On ribosomal RNA large subunit methyltransferase H from Seleniivibrio, the starting nanobody covered a patch made of short stretches of helix, an adjoining loop and the first residue of the chain. The surface mixed hydrophobic side chains with polar groups and exposed backbone. All structures and binding effects described here were computed, and none should be taken as an experimental result.

Target sequence: MLIKIVMASKIKEPEIKALVDRYIKMSNGFMPVSVEVDKNRQGAQQKGLLVGMDPKGTKFTSESFAAWLNKRVETYGDITFYIGEAEGLPADVRASAKEFISLSEMTMAHRVSLLVLAEQVYRALTIINGHPYHK

Starting nanobody sequence: DVQLQASGGGSVQAGGSLRLSCVASQNISRFFNMGWYRQVPGSQRERVALIMYRPTEYAGSVEGRFTISRDNAKNSIYLQMNNLKPEDSAVYYCRAKVGRSYWGQGTQVTVSS

Predicted starting complex, target first:
């Protein structure tokens, strides 16, 4: 089982990358989690569940996101979250994704979306495993 | 469906050791965590030990005496129980979690004074 967060383009800000790397490292205490850039435009060809990040997607509380993630890992084993660019998800990714989720009704820069998603994945894994972090 | 088979229970005098085993019907790397729980009649099951992808956790009453481990090649987890005490007497259950919890049948541990 593996969680991948796939970006359409690279993060330029080293401070954001450092924070993201920290959450990914902590998440790897609970299961394999990675961040990748979709260099070869193959993001639509992911094994397991492909999830598009979209402001109009399904919304969650922290608890409901943990429950959702727990169920999808049970069903699919592997999950890929795809974060698009300012224009949204690539058309092939949008056509291939089985589910769409939202981190907020507010529009966010993709580098901020990456940081928020990385933190929320870590938080969900702490809830699933019964570790104190979520209050 | 996941099936878990626990074994290694038995009777032992206080200060003795036992090793419990739990074999899963599936690759244990697919679970978020696995663990050992115990129950005495009339009480709720209590968590004894938990093994996750990297960390392990123990109930305070068993820390330093019990060790949880896994062997992915054998789809198994183990509980090495050392310096056993009469209060460790219980039915021991293994559990695996992904989505729901899956439980094995219990194995009785009896520690006599």
């Amino acid at each position: 089982m593996l969680i991948k967060i796939v970006m359409a383009s690279k993060i330029k800000e080293p401070e954001i990358k450092a924070l993201v790397d920290r959450y990914i490292k902590m998440s790897n205490g609970f299961m394999p989690v990675s961040v990748e850039v979709d260099k070869n435009r193959q993001g639509a060809q992911q094994k397991g569940l492909l999830v598009g990040m979209d402001p109009k997607g399904t919304k969650f509380t922290s608890e409901s996101f943990a429950a959702w993630l727990n169920k999808r890992v049970e069903t699919y084993g592997d999950i890929t979250f795809y974060i698009g660019e300012a224009e949204g998800l690539p058309a092939d990714v949008r056509a291939s994704a089985k589910e769409f989720i939202s981190l907020s009704e507010m529009t966010m820069a993709h580098r901020v979306s990456l940081l928020v998603l990385a933190e929320q994945v870590y938080r969900a894994l702490t809830i699933i495993n019964g570790h104190p972090y979520h209050k | 469906d996941v099936q878990l088979q626990a074994s290694g229970g038995g009777s032992v005098q206080a200060g003795g050791s036992l090793r419990l085993s739990c074999v899963a019907s599936q690759n244990i790397s697919r679970f978020f965590n696995m663990g050992w729980y115990r129950q005495v009649p009339g009480s709720q099951r209590e968590r004894v030990a938990l093994i996750m992808y990297r960390p392990t956790e123990y109930a305070g009453s068993v820390e330093g005496r019990f060790t949880i481990s896994r062997d992915n090649a054998k789809n198994s987890i183990y509980l090495q129980m050392n310096n056993l005490k009469p209060e460790d007497s219980a039915v021991y259950y293994c559990r695996a979690k992904v989505g729901r919890s899956y439980w094995g049948q219990g194995t009785q541990v009896t520690v006599s004074s």

Residues are numbered sequentially along each chain, not by an antibody scheme. Mutations always refer to the binder, and each step was compared with the parent sequence, the best design up to that point.

At the start, binder F32 in CDR1 lay against a largely hydrophobic group of target residues, and binder N33 hydrogen-bonded to target N129. CDR2 ran along target N28 to P32, while CDR3 met the helix carrying target N70, V73 and E74.

Step 1. When R54K and P55L were introduced into CDR2, predicted binding improved. Binder R54 had hydrogen-bonded to the backbone of target N28. The lysine packed against that residue instead and kept the main-chain hydrogen bond with target G29. Binder P55 had only rested on G29, whereas leucine also reached target F30 and made its own main-chain bond with G29. Proline has no backbone NH, so replacing it may have helped the loop pair with the target, although the two mutations were not separated. Binder Y53 lost its packing on target G29, and binder V98 its packing on target V73. Both mutations were carried forward.

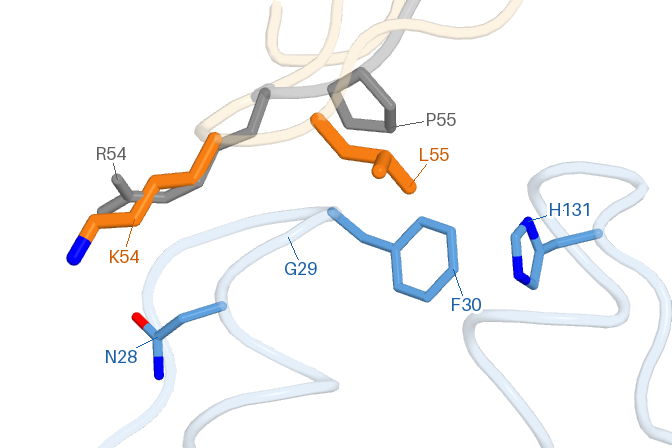
R54K and P55L beside target N28, G29, F30 and H131, with old side chains in gray, new ones in orange and target residues in blue. Throughout, dashed lines are the polar contacts of just the one model drawn; the text counts only contacts that most of the models share.

Step 2. The R30W variant was predicted to bind the target less well. Binder R30 in CDR1 had only grazed target M1, and tryptophan packed against it. That added contact did not explain the decline, though trading a soluble side chain for a large ring at the rim of the interface may have carried a cost. R30 stayed.

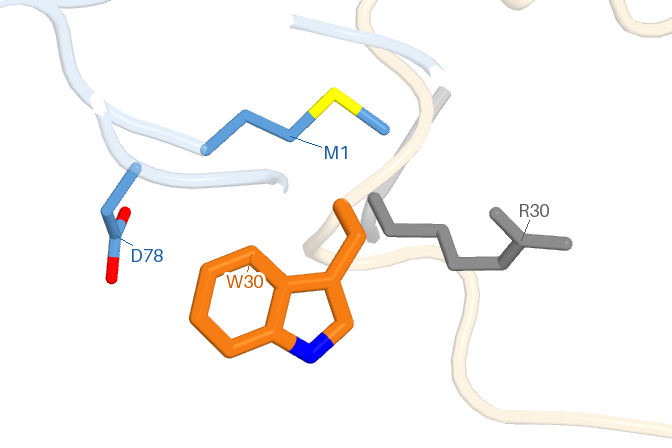
R30W with target M1 and D78.

Step 3. For L50E with Y53P, the predicted call was far worse, and the binder could not be placed reliably. In CDR2, binder L50 had been in slight contact with target N129. Binder Y53 had packed on target N28, F30, M31 and P32 and formed main-chain hydrogen bonds with G29 and F30. Proline would remove both the aromatic ring and a backbone donor, while glutamate would bring a charge to the interface edge. Either could have contributed, and both were dropped.

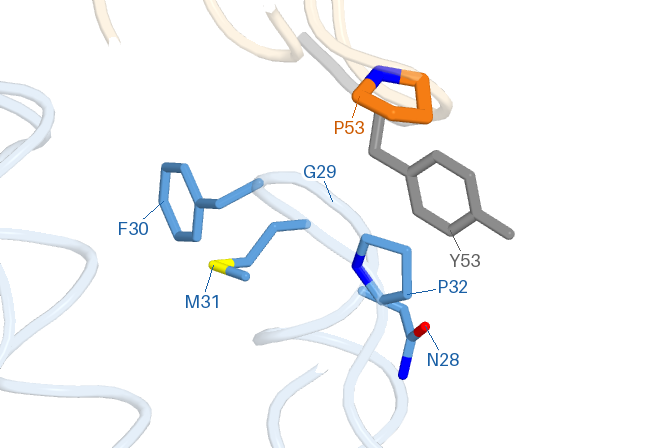
Y53P, with the variant laid onto the earlier design's pose, beside target N28, G29, F30, M31 and P32.

Step 4. Introducing L55F weakened predicted binding. Phenylalanine packed on target G29 and F30 as binder L55 had, but the main-chain hydrogen bond with G29 disappeared. The bulkier ring may have pushed the loop out of its pairing position, and new packing between binder R30 and target M1 did not compensate. The parent sequence kept leucine.

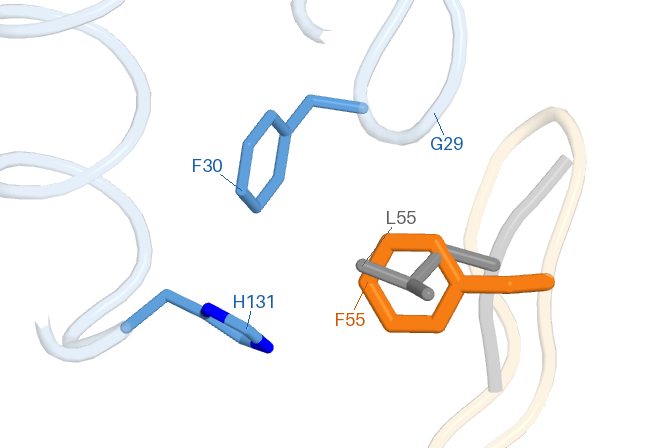
L55F with target G29, F30 and H131.

Step 5. The variant carrying Y53H and G99I was expected to bind far worse, and no dependable pose emerged. Histidine offered a smaller, more polar ring where binder Y53 had spread over target N28 and F30 to P32. In CDR3, binder G99 had hydrogen-bonded to target N70 through its backbone, an approach that a branched isoleucine might obstruct. The loss could not be assigned to either mutation, and neither was kept.

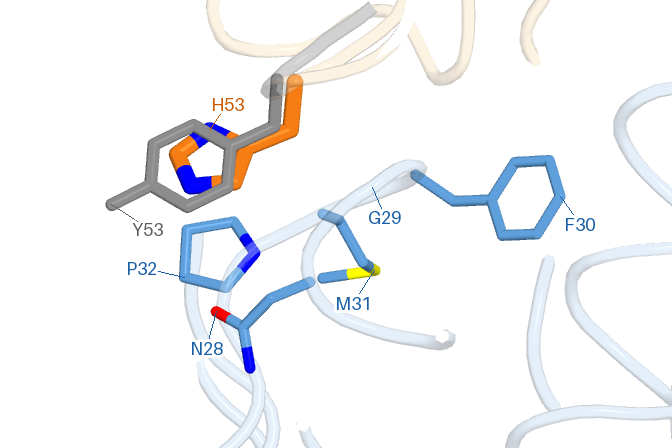
Y53H with target N28, G29, F30, M31 and P32.

Step 6. L55F with G99L drew a predicted call of far worse, with no trustworthy placement on the target. The parent's main-chain bonds at these positions ran from binder L55 to target G29 and from binder G99 to target N70. L55F alone had been less damaging and had retained a pose, which suggested that leucine at binder position 99 added to the harm. The pair was discarded.

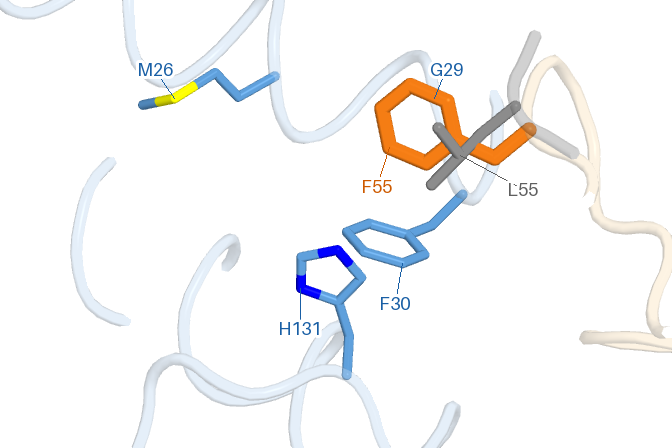
L55F with target M26, G29, F30 and H131.

Step 7. With F32I in CDR1, modelled binding improved. In the parent sequence, binder F32 had lain against target M1, M31 and P32, whereas isoleucine settled on target V73 and I128. Binder V98 also regained its packing on target V73, and binder R100 formed a salt bridge with target E74. A compact aliphatic side chain may have fitted this hydrophobic patch better and let CDR3 sit closer to the helix. F32I joined the parent sequence.

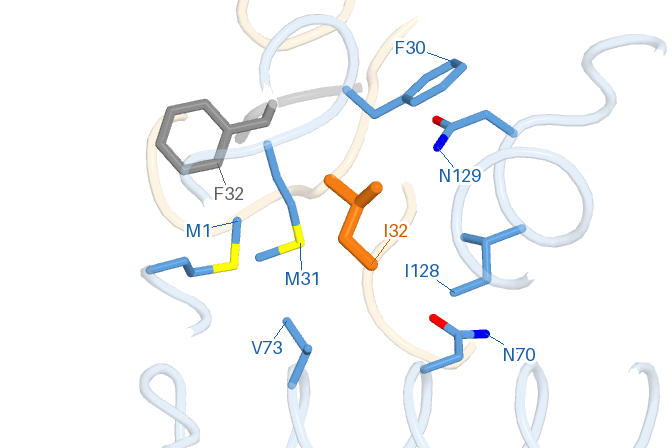
F32I with target M1, F30, M31, N70, V73, I128 and N129.

Step 8. The I32K and K97R variant was predicted to bind far worse and yielded no credible pose. Binder I32 had packed on target V73 and I128, and binder K97 in CDR3 had also leaned on I128. The mutations would put a new charge on that nonpolar surface and enlarge the charged group already beside it. This was a plausible mismatch, but their separate effects remained unknown. Neither was retained.

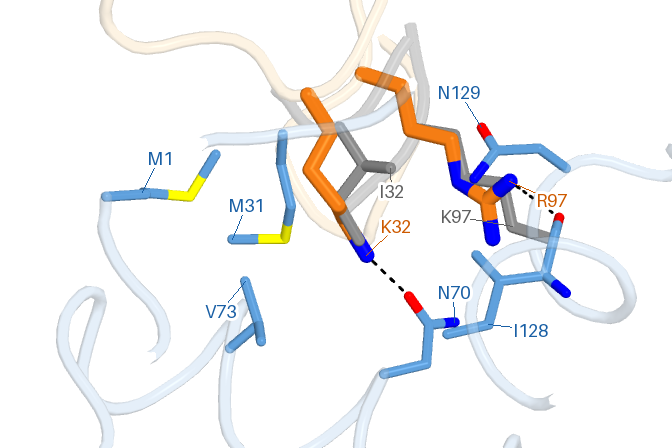
I32K and K97R with target M1, M31, N70, V73, I128 and N129.

Step 9. For S29R, the predicted call was no real difference. Binder S29 in CDR1 had made only marginal contact with target M1, and the same was true of arginine. The position seemed exposed enough to accept a long, charged side chain without gaining from it. The parent sequence was unchanged.

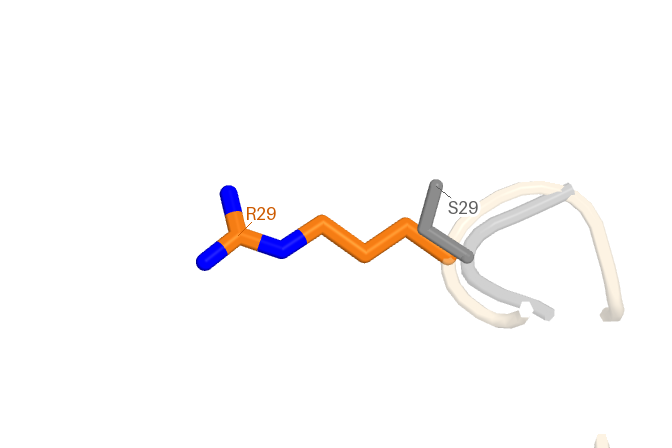
S29R, with no target residue near enough to be drawn.

Step 10. When N33D and Y53L were introduced together, predicted binding was greatly weakened and the pose became uncertain. Binder N33 had hydrogen-bonded to target N129. Aspartate has a similar shape, but it carries a charge and lacks the amide donor. Leucine would meanwhile replace the broad ring that binder Y53 laid across target N28, F30, M31 and P32. This step alone could not divide the cost between them, and both were rejected.

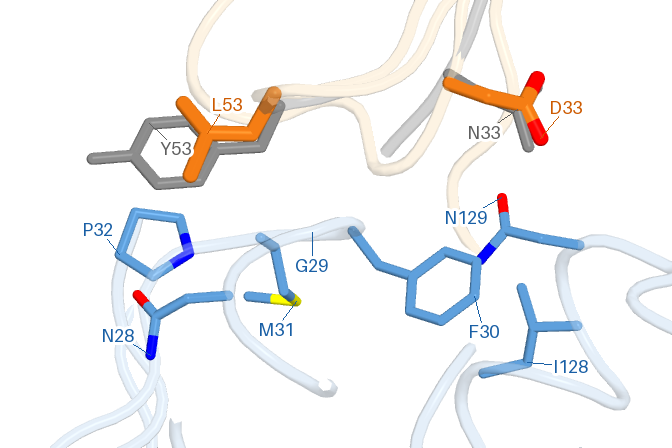
Y53L and N33D with target N28, G29, F30, M31, P32, I128 and N129.

Step 11. The G99K variant was expected to bind far worse, and the model could not position it with confidence. Here the glycine whose backbone bonded to target N70 was the only residue changed. Lysine gave no benefit despite the nearby negative charge of target E74. Together with the isoleucine and leucine variants, this suggested that the site had little room for a side chain or needed a backbone shape that glycine adopts easily. G99 stayed.

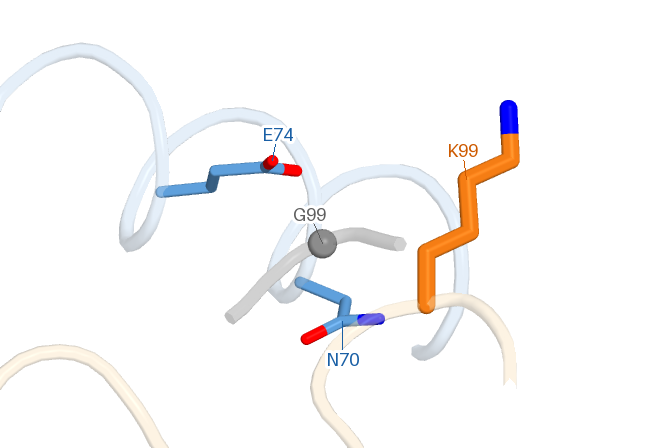
G99K with target N70 and E74.

Step 12. For K97M, the predicted call was far better. Binder K97 had packed on target I128, and methionine packed on target N70 instead. That exchange alone hardly explained so large a gain. Methionine preserves a long, flexible side chain while removing the charge, so it may have been easier to bury beside the hydrophobic patch. K97M was carried forward.

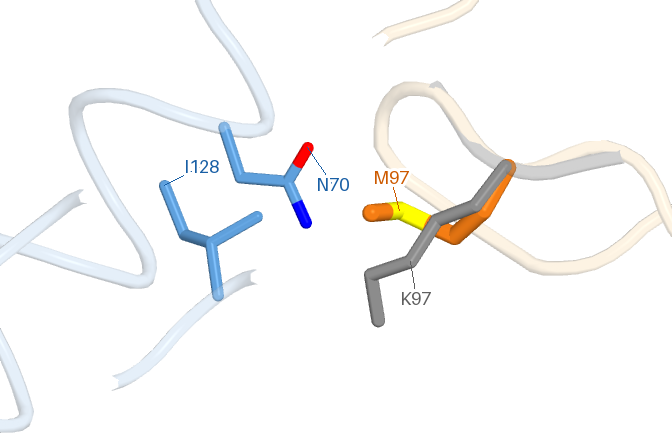
K97M with target N70 and I128.

Step 13. Introducing R30M and M52V sharply weakened predicted binding and left no reliable pose. Binder R30 had only brushed target M1 and E74, while binder M52 in CDR2 had packed on both target F30 and N129. A short, branched valine might not span those two segments of the target. However, the earlier replacement of R30 had also been unfavorable, so M52V could not take all the blame. Both were dropped.

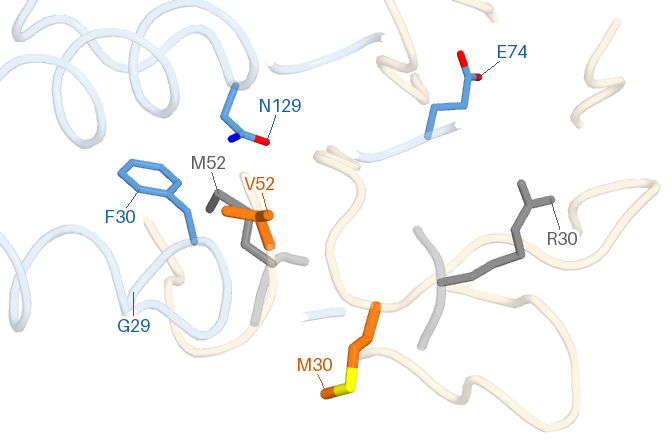
M52V and R30M with target G29, F30, E74 and N129.

Step 14. The S29M and L50Q variant was predicted to bind better. Methionine at binder position 29 remained as distant a neighbor of target M1 as serine had been. Glutamine turned the faint contact of binder L50 into a hydrogen bond with the backbone of target N129. Nearby, binder framework residue R47 gained a hydrogen bond to the backbone of target G130, and binder E57 packed on target H131. These contacts pointed to a neutral amide suiting the exposed backbone, although L50Q was never tested alone. Both mutations entered the parent sequence.

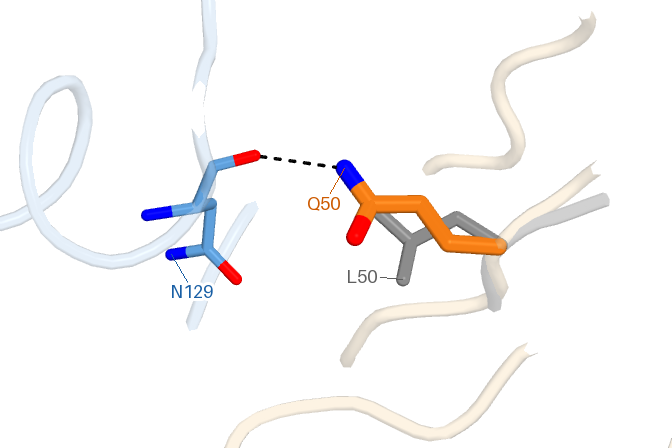
L50Q with target N129.

Step 15. For Y53L alone, the predicted call was worse. Leucine kept the main-chain bond with target F30, added one with G29 and still packed on F30, M31 and P32, but it lost the tyrosine's contact with N28. Binder R100 also came close to the like charge of target K71. Shorter reach and this repulsion may both have mattered. The loss was milder than in step 10, hinting that N33D had contributed there, though the parent sequences differed. Y53 was kept.

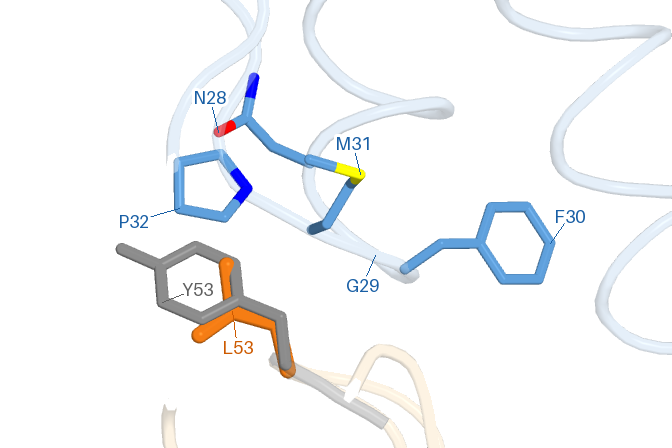
Y53L with target N28, G29, F30, M31 and P32.

Step 16. When E57F and V98A were introduced, predicted binding fell steeply and no convincing pose remained. Binder E57 in CDR2 had both hydrogen-bonded to and packed on target H131, and a phenylalanine side chain could not supply that bond. Binder V98 had packed on target V73 and E74, which alanine would cover less fully. Both sides of the interface were altered at once, so the effects could not be separated. Neither mutation was kept.

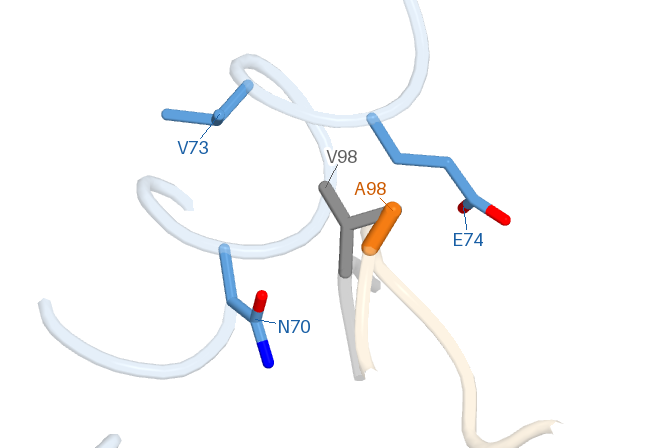
V98A, with the variant laid onto the earlier design's pose, beside target N70, V73 and E74.

The best design overall was the one from step 14, carrying S29M, F32I, L50Q, R54K, P55L and K97M. It was predicted to bind far better than the starting nanobody, and its interface was modelled with confidence.

Final nanobody sequence: DVQLQASGGGSVQAGGSLRLSCVASQNIMRFINMGWYRQVPGSQRERVAQIMYKLTEYAGSVEGRFTISRDNAKNSIYLQMNNLKPEDSAVYYCRAMVGRSYWGQGTQVTVSS

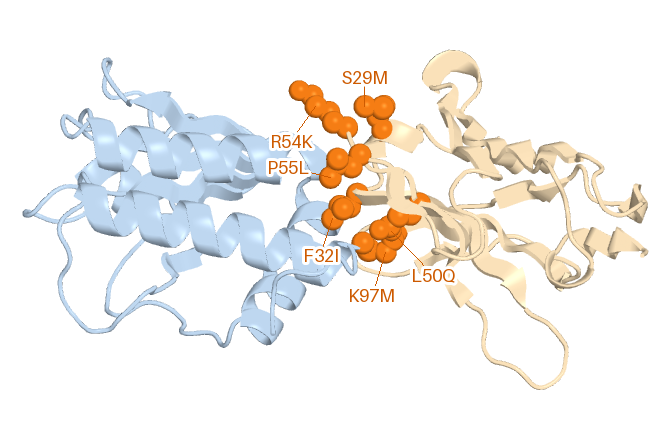
The whole final complex, with the target in pale blue, the binder in pale orange and side chains that differ from the start as orange spheres.

Taken together, the predictions favored a binder whose CDR2 paired with the backbone of target G29 and F30. Tyrosine at binder position 53 covered target N28 and F30 to P32, followed by lysine at 54 and a leucine at 55 that did better than phenylalanine. On the other side, they favored compact, hydrophobic I32 against target M1, V73 and I128, and uncharged M97 beside target N70. Binder G99 brought its backbone to N70, while binder V98 and Y102 held the helix around target V73 and E74.

Around target N129 to H131, the favored design supplied hydrogen bonds from binder N33, R47, Q50 and E57, with binder M52 bridging target F30 and N129. Support for these individual choices came from contacts and paired mutations, so it was less direct. Binder position 29 appeared tolerant. The predictions argued most clearly against a long side chain at binder position 99, a charged one at 97, loss of the tyrosine at 53, and aromatic bulk at 30, 32 or 55.